The starting design was an antibody Fv, with a heavy chain (HC) and a light chain (LC), set against an ArsR family transcriptional regulator from Thermococcus.

Target: MKSIRVMKALEDGPKTIEEIAETTKLPKMEVRRYLLRFLEQGKIESYQKDGKLFWKIREKDEAEEEFKYI

Starting design: VH: EVQLVQSGAEVKKPGESLRISCKGSGYTFKYSWIEWVRQMPGKGLEWMGDILPGRSKITYSPSFQGHVTISADKSISTAYLQWSSLKASDTAMYYCARLYLSSRRQDSYWGQGTLVTVSS VL: DIVMTQTPLSLPVTPGEPASISCKSSQSLLSSLNGKNYLTWYLQKPGQSPQLLIYWASKRASGVPDRFSGSGSGTDFTLKISRVEAEDVGVYYCQNNLDSPYTFGQGTKLEIK

Backbone model:
């Protein structure tokens, strides 16, 4: 599933939407829709670094989410 | 209980190599930027650079690029700061630190520091 | 590089009196993405690692007493202590957290007279 590809792109650490799109080979607008869905579900969070928005797997569930994706 | 625990003090001579360490615990090490900060004796704080261990993504301050190497081993949750040839001017306290600011969390943690003394 | 300039560099204060520290950046620290100022304040007490006091220019970190307040936007920022206590001695640093390198100000040494 395309949504699984987006989540797997975050397994090695936070990425910008451009980096996720490059890794998954998906259009940026499509990646954005998956990210907003995951954010609403509480699976990911965002923060700013160096003027860019980074997306990451949510910290409180990091051990469980690592297990889930391995 | 997040902790950053650094390796012990070092006394070295000019020209010697050195690697100091910062071990992170209580969080997912590979997902968090770890930064290094220098403080020369009696002086202020200087940002040296940072690393995102899971992606091996490294940023250096221009003042330190080419003078130090930042690295990490995520299998043991440890970041490193390394010199190939120390100078007397490298005498300083070195801190590792983590600052994370998001809409949900605001985390700040500092290691205890590693004193490096370089003298002939 | 964003240059951070603190004034004063030395700040002797009588206990119970207010203190004010200025921090000016050479470029705006206001994020165009979320409208927050990426300016942090740290205190380094004698013999200790730095500790976070203020983030996003005005938000107190967990456990920081309410006598500490931060204000300002863009290039001009201020840290205020409404009533200085003996435990407040140390060196105060502002830091740019908007763009790397994440430069610090020179530090302001607060001392009790």
């Amino acid at each position: 599933m395309k949504s699984i590809r987006v989540m797997k792109a975050l397994e090695d650490g936070p990425k910008t939407i451009e980096e996720i799109a490059e890794t998954t080979k998906l259009p940026k607008m499509e990646v954005r829709r998956y990210l907003l869905r995951f954010l609403e579900q509480g699976k990911i969070e965002s923060y700013q670094k160096d003027g860019k928005l980074f997306w990451k797997i949510r910290e409180k569930d990091e051990a469980e989410e690592e297990f889930k994706y391995i | 209980e997040v902790q950053l625990v650094q390796s012990g003090a070092e006394v070295k001579k000019p020209g010697e190599s050195l690697r100091i360490s910062c071990k992170g615990s209580g969080y997912t090490f590979k997902y968090s930027w770890i930064e290094w900060v220098r403080q020369m004796p009696g002086k202020g704080l200087e940002w040296m650079g940072d690393i995102l261990p899971g992606r091996s993504k490294i940023t250096y301050s221009p003042s330190f690029q080419g003078h130090v190497t930042i690295s990490a081993d995520k299998s043991i949750s440890t970041a490193y700061l390394q010199w190939s040839s120390l100078k007397a001017s490298d005498t300083a306290m070195y801190y590792c630190a983590r600052l994370y600011l998001s809409s949900r969390r605001q985390d700040s943690y500092w290691g205890q520091g590693t004193l490096v003394t370089v003298s002939s | 590089d964003i240059v951070m300039t603190q004034t004063p560099l030395s700040l002797p204060v009588t206990p119970g009196e207010p203190a004010s520290i200025s921090c000016k950046s050479s470029q705006s620290l206001l994020s165009s993405l979320n409208g927050k100022n990426y300016l942090t304040w740290y205190l380094q007490k004698p013999g200790q690692s730095p500790q976070l006091l203020i983030y996003w220019a005005s938000k107190r970190a967990s456990g920081v007493p309410d006598r500490f307040s931060g204000s300002g936007s863009g290039t001009d920022f201020t840290l205020k202590i409404s009533r200085v206590e003996a435990e407040d001695v140390g060196v105060y640093y502002c830091q740019n957290n908007l763009d790397s390198p994440y430069t610090f100000g020179q530090g302001t040494k607060l001392e009790i007279k």

Binder residues are labelled HC or LC and numbered sequentially along each chain; unlabelled residues are the target's. CDR-H1 and CDR-H2 covered the target's Glu11–Lys15 stretch, with HC Arg55 reaching Glu19. CDR-H3 lay against Glu45, Tyr47 and Lys56 on the strands, HC Asp50 paired with Lys49, and the LC met the Gln48–Lys52 hairpin. Every structure here was modelled, and every binding outcome is a prediction from those models, not a measurement.

## Mutant 1

HC Arg55 to Tyr came with LC Tyr38 to Ser, and predicted binding went down. In CDR-H2, the tyrosine hydrogen-bonded along Asp12–Lys15 but could not keep the salt bridge to Glu19. The CDR-L1 serine traded packing on Gln48 for a hydrogen bond. Either loss may have mattered.

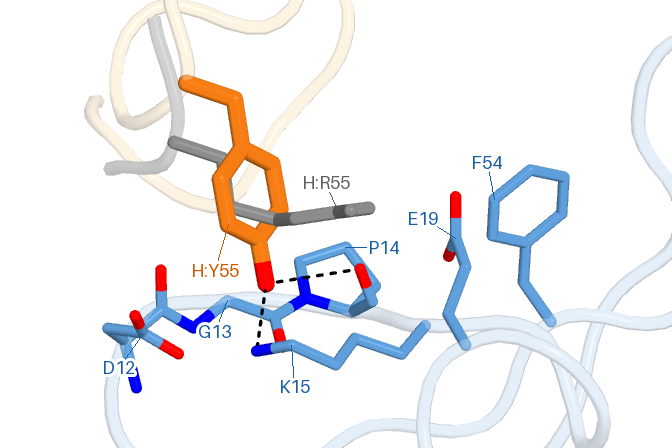
HC Arg55 to Tyr near Asp12–Lys15 and Glu19, with the old side chain gray, the new one orange and target residues blue. Dashes in these pictures mark polar contacts in a single prediction; the description keeps to bonds found in a majority of the models.

## Mutant 2

All told, the mutant with HC Trp33 to Phe and HC Tyr100 to Ile was predicted to bind more weakly. Phenylalanine, lacking the indole NH, lost the hydrogen bond to Tyr47. Isoleucine kept none of the tyrosine's contacts with Glu45, Tyr47 and Lys56.

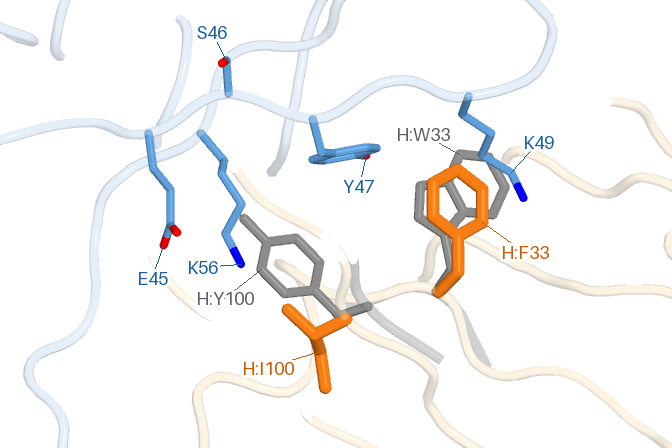
HC Trp33 to Phe and HC Tyr100 to Ile near Glu45, Tyr47 and Lys49.

## Mutant 3

With HC Gly54 to Phe and HC Arg55 to Tyr, the modelled complex seemed about as tightly bound. The Glu19 bridge went again, but phenylalanine packed on Asp12 and Gly13 where glycine had offered little, perhaps compensating.

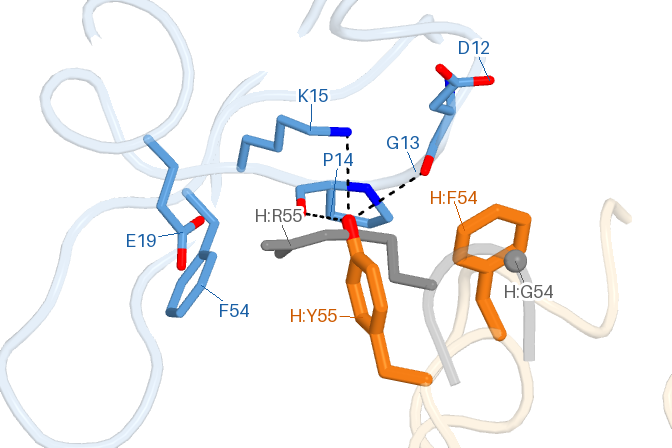
HC Gly54 to Phe and HC Arg55 to Tyr near Asp12–Lys15.

## Mutant 4

HC Arg105 to Glu and LC Leu98 to Phe made predicted binding weaker. The first removed packing on Glu59 and put negative charge near an acidic surface, a plausible cost. The CDR-L3 phenylalanine only grazed the hairpin, as leucine had.

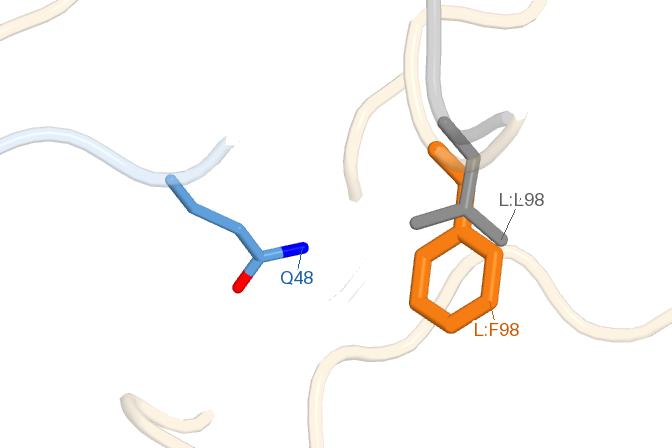
LC Leu98 to Phe near Gln48.

## Mutant 5

For HC Leu99 to Glu alone, predicted binding went up, and this became the working design. Neither side chain held a steady target contact, so the benefit was probably indirect. Further along CDR-H3, HC Leu101 gained packing on Tyr47 and a backbone hydrogen bond to Lys56, while HC Arg104 paired with Glu64.

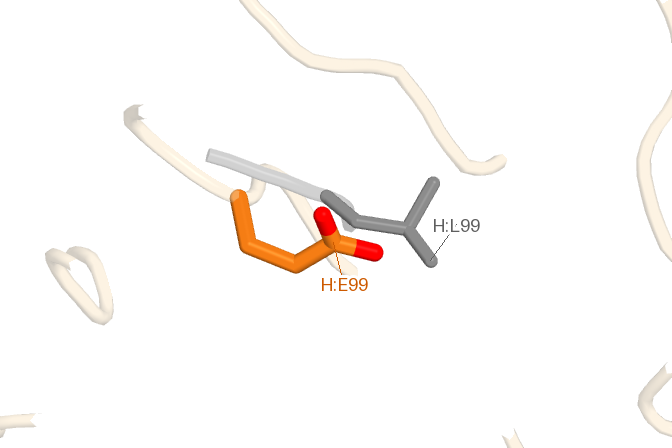
HC Leu99 to Glu, with no target residue close enough to draw.

## Mutant 6

The HC Gly54 to Arg, LC Tyr38 to Gln mutant was predicted to bind far more weakly than the working design. The arginine packed on Asp12 without a salt bridge, and glutamine still packed on Gln48. HC Arg104 lost its bridges to Glu45 and Glu64, though the contacts hardly explained so large a drop.

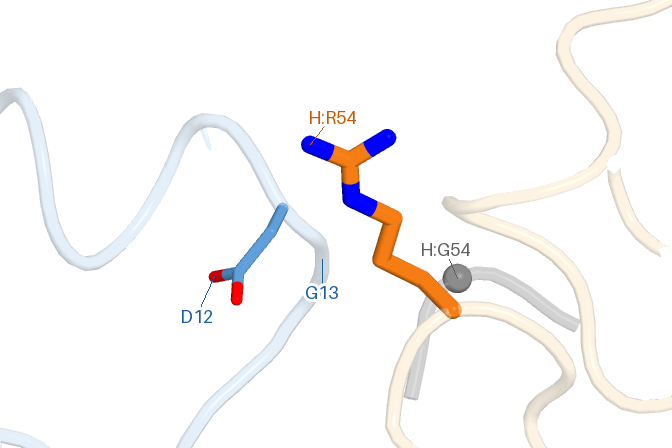
HC Gly54 to Arg near Asp12 and Gly13.

## Mutant 7

With HC Tyr31 to Val alone, the modelled complex seemed far more loosely bound. This CDR-H1 tyrosine had hydrogen-bonded to the Glu11 backbone and packed on Glu11, Gly13, Ile57 and Glu59. The short valine reached only Gly13, and HC Leu101 also lost its new contacts, so the damage apparently spread.

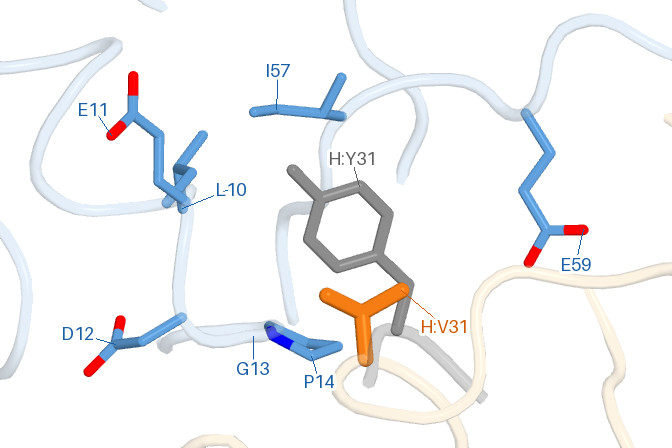
HC Tyr31 to Val near Glu11, Gly13, Ile57 and Glu59.

## Mutant 8

HC Trp33 to Phe and HC Lys57 to Arg made predicted binding far weaker. The arginine gained a bridge to Glu19, and both new residues packed on Phe54. However, the Tyr47 hydrogen bond vanished again, and HC Arg55 lost contact with Gly13 and the Pro14 backbone, which may have outweighed those gains.

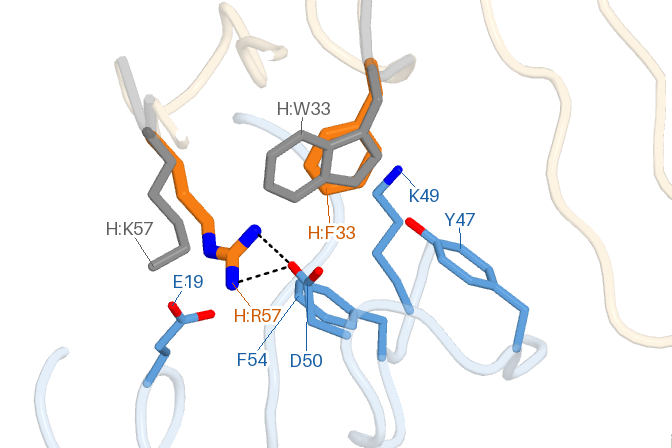
HC Trp33 to Phe and HC Lys57 to Arg near Glu19, Tyr47 and Phe54.

## Mutant 9

For HC Gly54 to Arg with LC Asp99 to Arg, predicted binding went down. The chemistry looked favorable: HC Arg54 bridged to Asp12, and a like-charge pairing with Asp50 was gone. But HC Tyr31 stopped packing on Glu11 and HC Arg55 on Asp12, suggesting the new contacts displaced old ones.

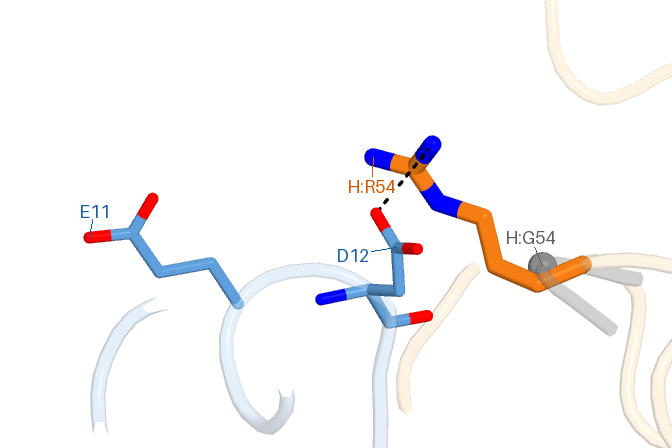
HC Gly54 to Arg near Glu11 and Asp12.

## Mutant 10

Overall, the LC Leu33 to Phe, LC Asp99 to Lys mutant was predicted to bind about the same. The ring extended the hairpin packing to Leu53, and lysine removed the repulsion from Asp50 without forming a bridge. LC Tyr102 lost hydrogen bonds to Lys49 and Asp50, perhaps cancelling the gains.

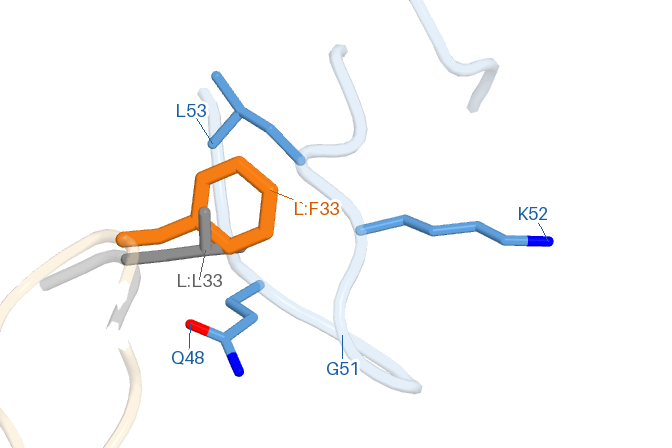
LC Leu33 to Phe near Gln48 and Gly51–Leu53.

## Mutant 11

With HC Tyr31 to Arg and HC Arg55 to Lys, the modelled complex seemed far more loosely bound. No reliable pose emerged, so the new contacts were unknown. Both original residues had gripped the Glu11–Lys15 stretch, and keeping a positive charge at HC 55 did not rescue the pair.

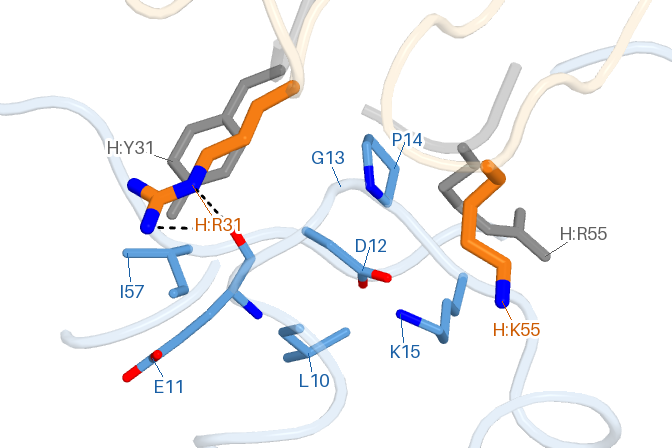
HC Tyr31 to Arg and HC Arg55 to Lys near Glu11–Lys15.

## Mutant 12

HC Ser103 to Thr and HC Arg105 to Tyr made predicted binding weaker. Threonine kept the backbone hydrogen bond to Ser46 and added another. Tyrosine exchanged a salt bridge with Asp61 for a hydrogen bond to the Glu62 backbone, probably a poor trade on this acidic patch.

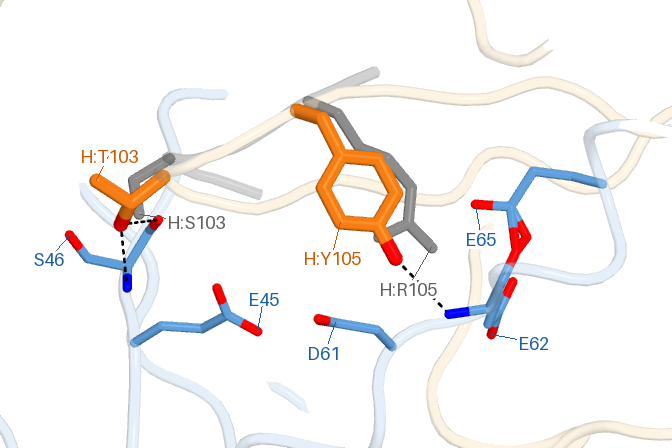
HC Ser103 to Thr and HC Arg105 to Tyr near Ser46, Asp61 and Glu62.

## Mutant 13

When HC Arg55 to Tyr joined LC Ser31 to Thr, predicted binding fell sharply. The model could not place this mutant with confidence. The original residues had supplied the Glu19 bridge and a hydrogen bond to Gln48, but the two effects could not be separated.

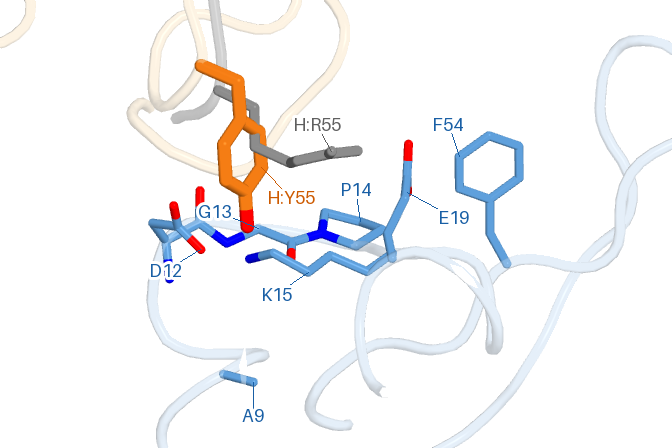
HC Arg55 to Tyr, laid onto the earlier design's pose, near Asp12–Lys15 and Glu19.

## Mutant 14

All told, the HC Gly54 to Tyr, LC Asp99 to Leu mutant was predicted to bind more weakly. The tyrosine packed on Gly13 and Pro14, and leucine on Asp50. Yet the pose shifted and HC Tyr31 lost packing on Glu11 and Glu59, possibly to accommodate the added bulk.

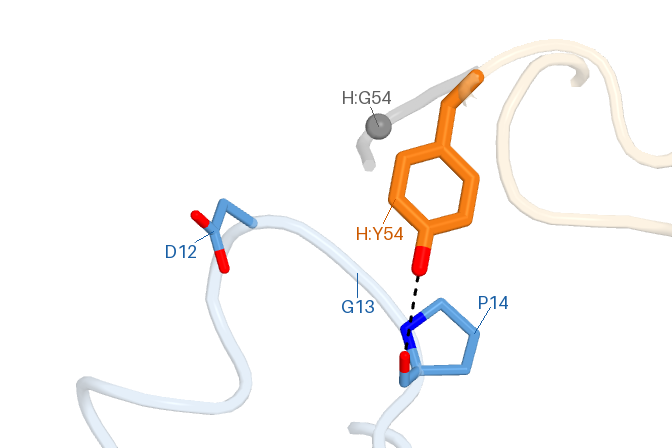
HC Gly54 to Tyr near Asp12–Pro14.

## Mutant 15

With HC Thr28 to Ile and HC Asp50 to Leu, the modelled complex seemed far more loosely bound, and its pose was uncertain. These hydrophobic side chains could reproduce neither the threonine hydroxyl's bond to Glu59 nor the aspartate's bridge to Lys49, a likely cost.

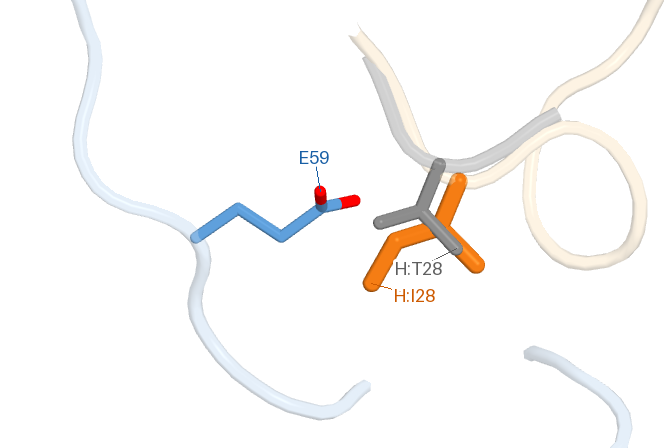
HC Thr28 to Ile, laid onto the earlier design's pose, near Glu59.

## Mutant 16

LC Asn34 to Thr and LC Asp99 to Met made predicted binding stronger, and both entered the working design. Each new residue only brushed the hairpin. Methionine removed the repulsion from Asp50, but so had three replacements in mutants that did not improve. Gains elsewhere may have helped, including HC Arg98 pairing with Glu62 and HC Lys57 with Glu19.

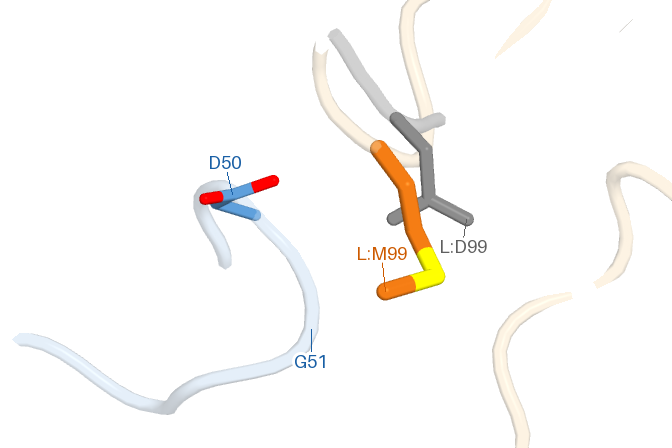
LC Asp99 to Met near Asp50 and Gly51.

## Mutant 17

For HC Tyr31 to Val with HC Ser108 to Met, predicted binding went up, and both were carried forward. Valine again touched only Gly13, and neither residue at HC 108 had steady target contact. HC Glu35 gained a bridge to Lys49, and HC Lys57 packed on Phe54. Since valine had been so costly before, the methionine or the updated LC presumably changed the context; the contacts did not show how.

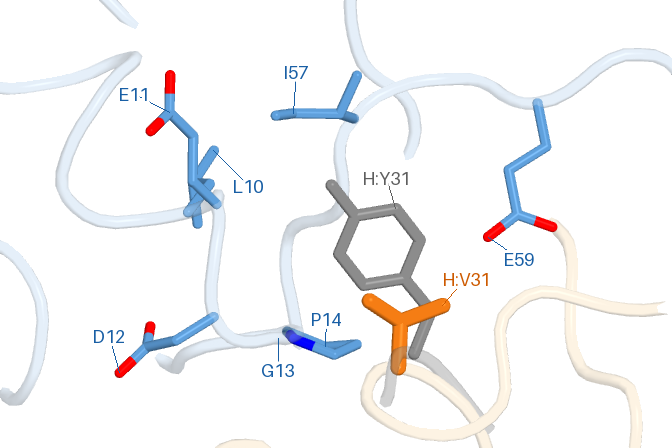
HC Tyr31 to Val near Glu11, Gly13 and Glu59.

## Mutant 18

The HC Tyr109 to Phe, LC Tyr38 to Thr mutant was predicted to bind about the same. Losing the HC hydroxyl removed a hydrogen bond to Glu62, and threonine scarcely reached Gln48. New Gln48 contacts from LC Ser31 and LC Leu98 may have compensated.

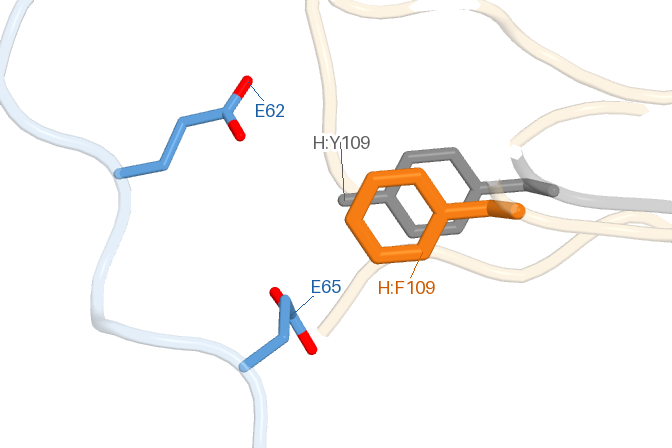
HC Tyr109 to Phe near Glu62 and Glu65.

## What the predictions favored

Mutant 17 was the best overall, with a confidently modelled interface and far stronger predicted binding than the start. It carried HC Val31, Glu99 and Met108, plus LC Thr34 and Met99.

Final design: VH: EVQLVQSGAEVKKPGESLRISCKGSGYTFKVSWIEWVRQMPGKGLEWMGDILPGRSKITYSPSFQGHVTISADKSISTAYLQWSSLKASDTAMYYCAREYLSSRRQDMYWGQGTLVTVSS VL: DIVMTQTPLSLPVTPGEPASISCKSSQSLLSSLTGKNYLTWYLQKPGQSPQLLIYWASKRASGVPDRFSGSGSGTDFTLKISRVEAEDVGVYYCQNNLMSPYTFGQGTKLEIK

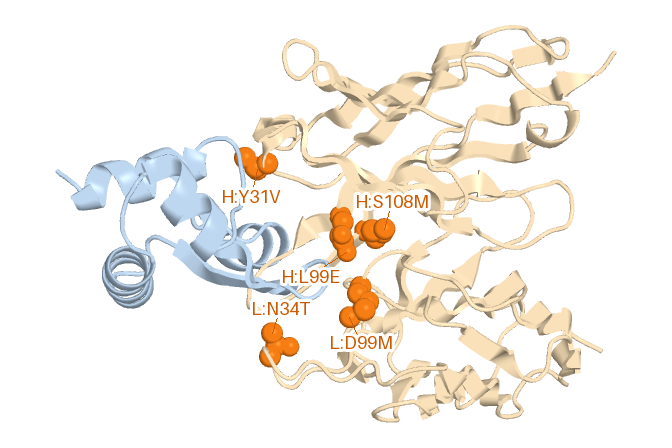
The final complex, with the target pale blue, the binder pale orange and side chains that differ from the start as orange spheres.

The predictions favored matching the target's charges: acids at HC 35, 50 and 99 around Lys49, HC Arg55 and HC Lys57 toward Glu19, and arginines at HC 98 and 105 toward Asp61 and Glu62. On the strands, they favored HC Trp33, which could both pack and hydrogen-bond to Tyr47, with HC Leu101 packing alongside. At the hairpin, the favored design had small hydrogen-bonding serines at LC 31 and 100, and a neutral residue at LC 99 near Asp50.

Mutants that enlarged HC Gly54, replaced HC Trp33, Arg55, Tyr100 or Arg105, or removed the acid at HC 50 never improved, so the predictions argued against those changes, although each was tested only in a pair. Shrinking HC Tyr31 was tolerated only alongside other replacements, and extra contacts alone did not ensure stronger predicted binding.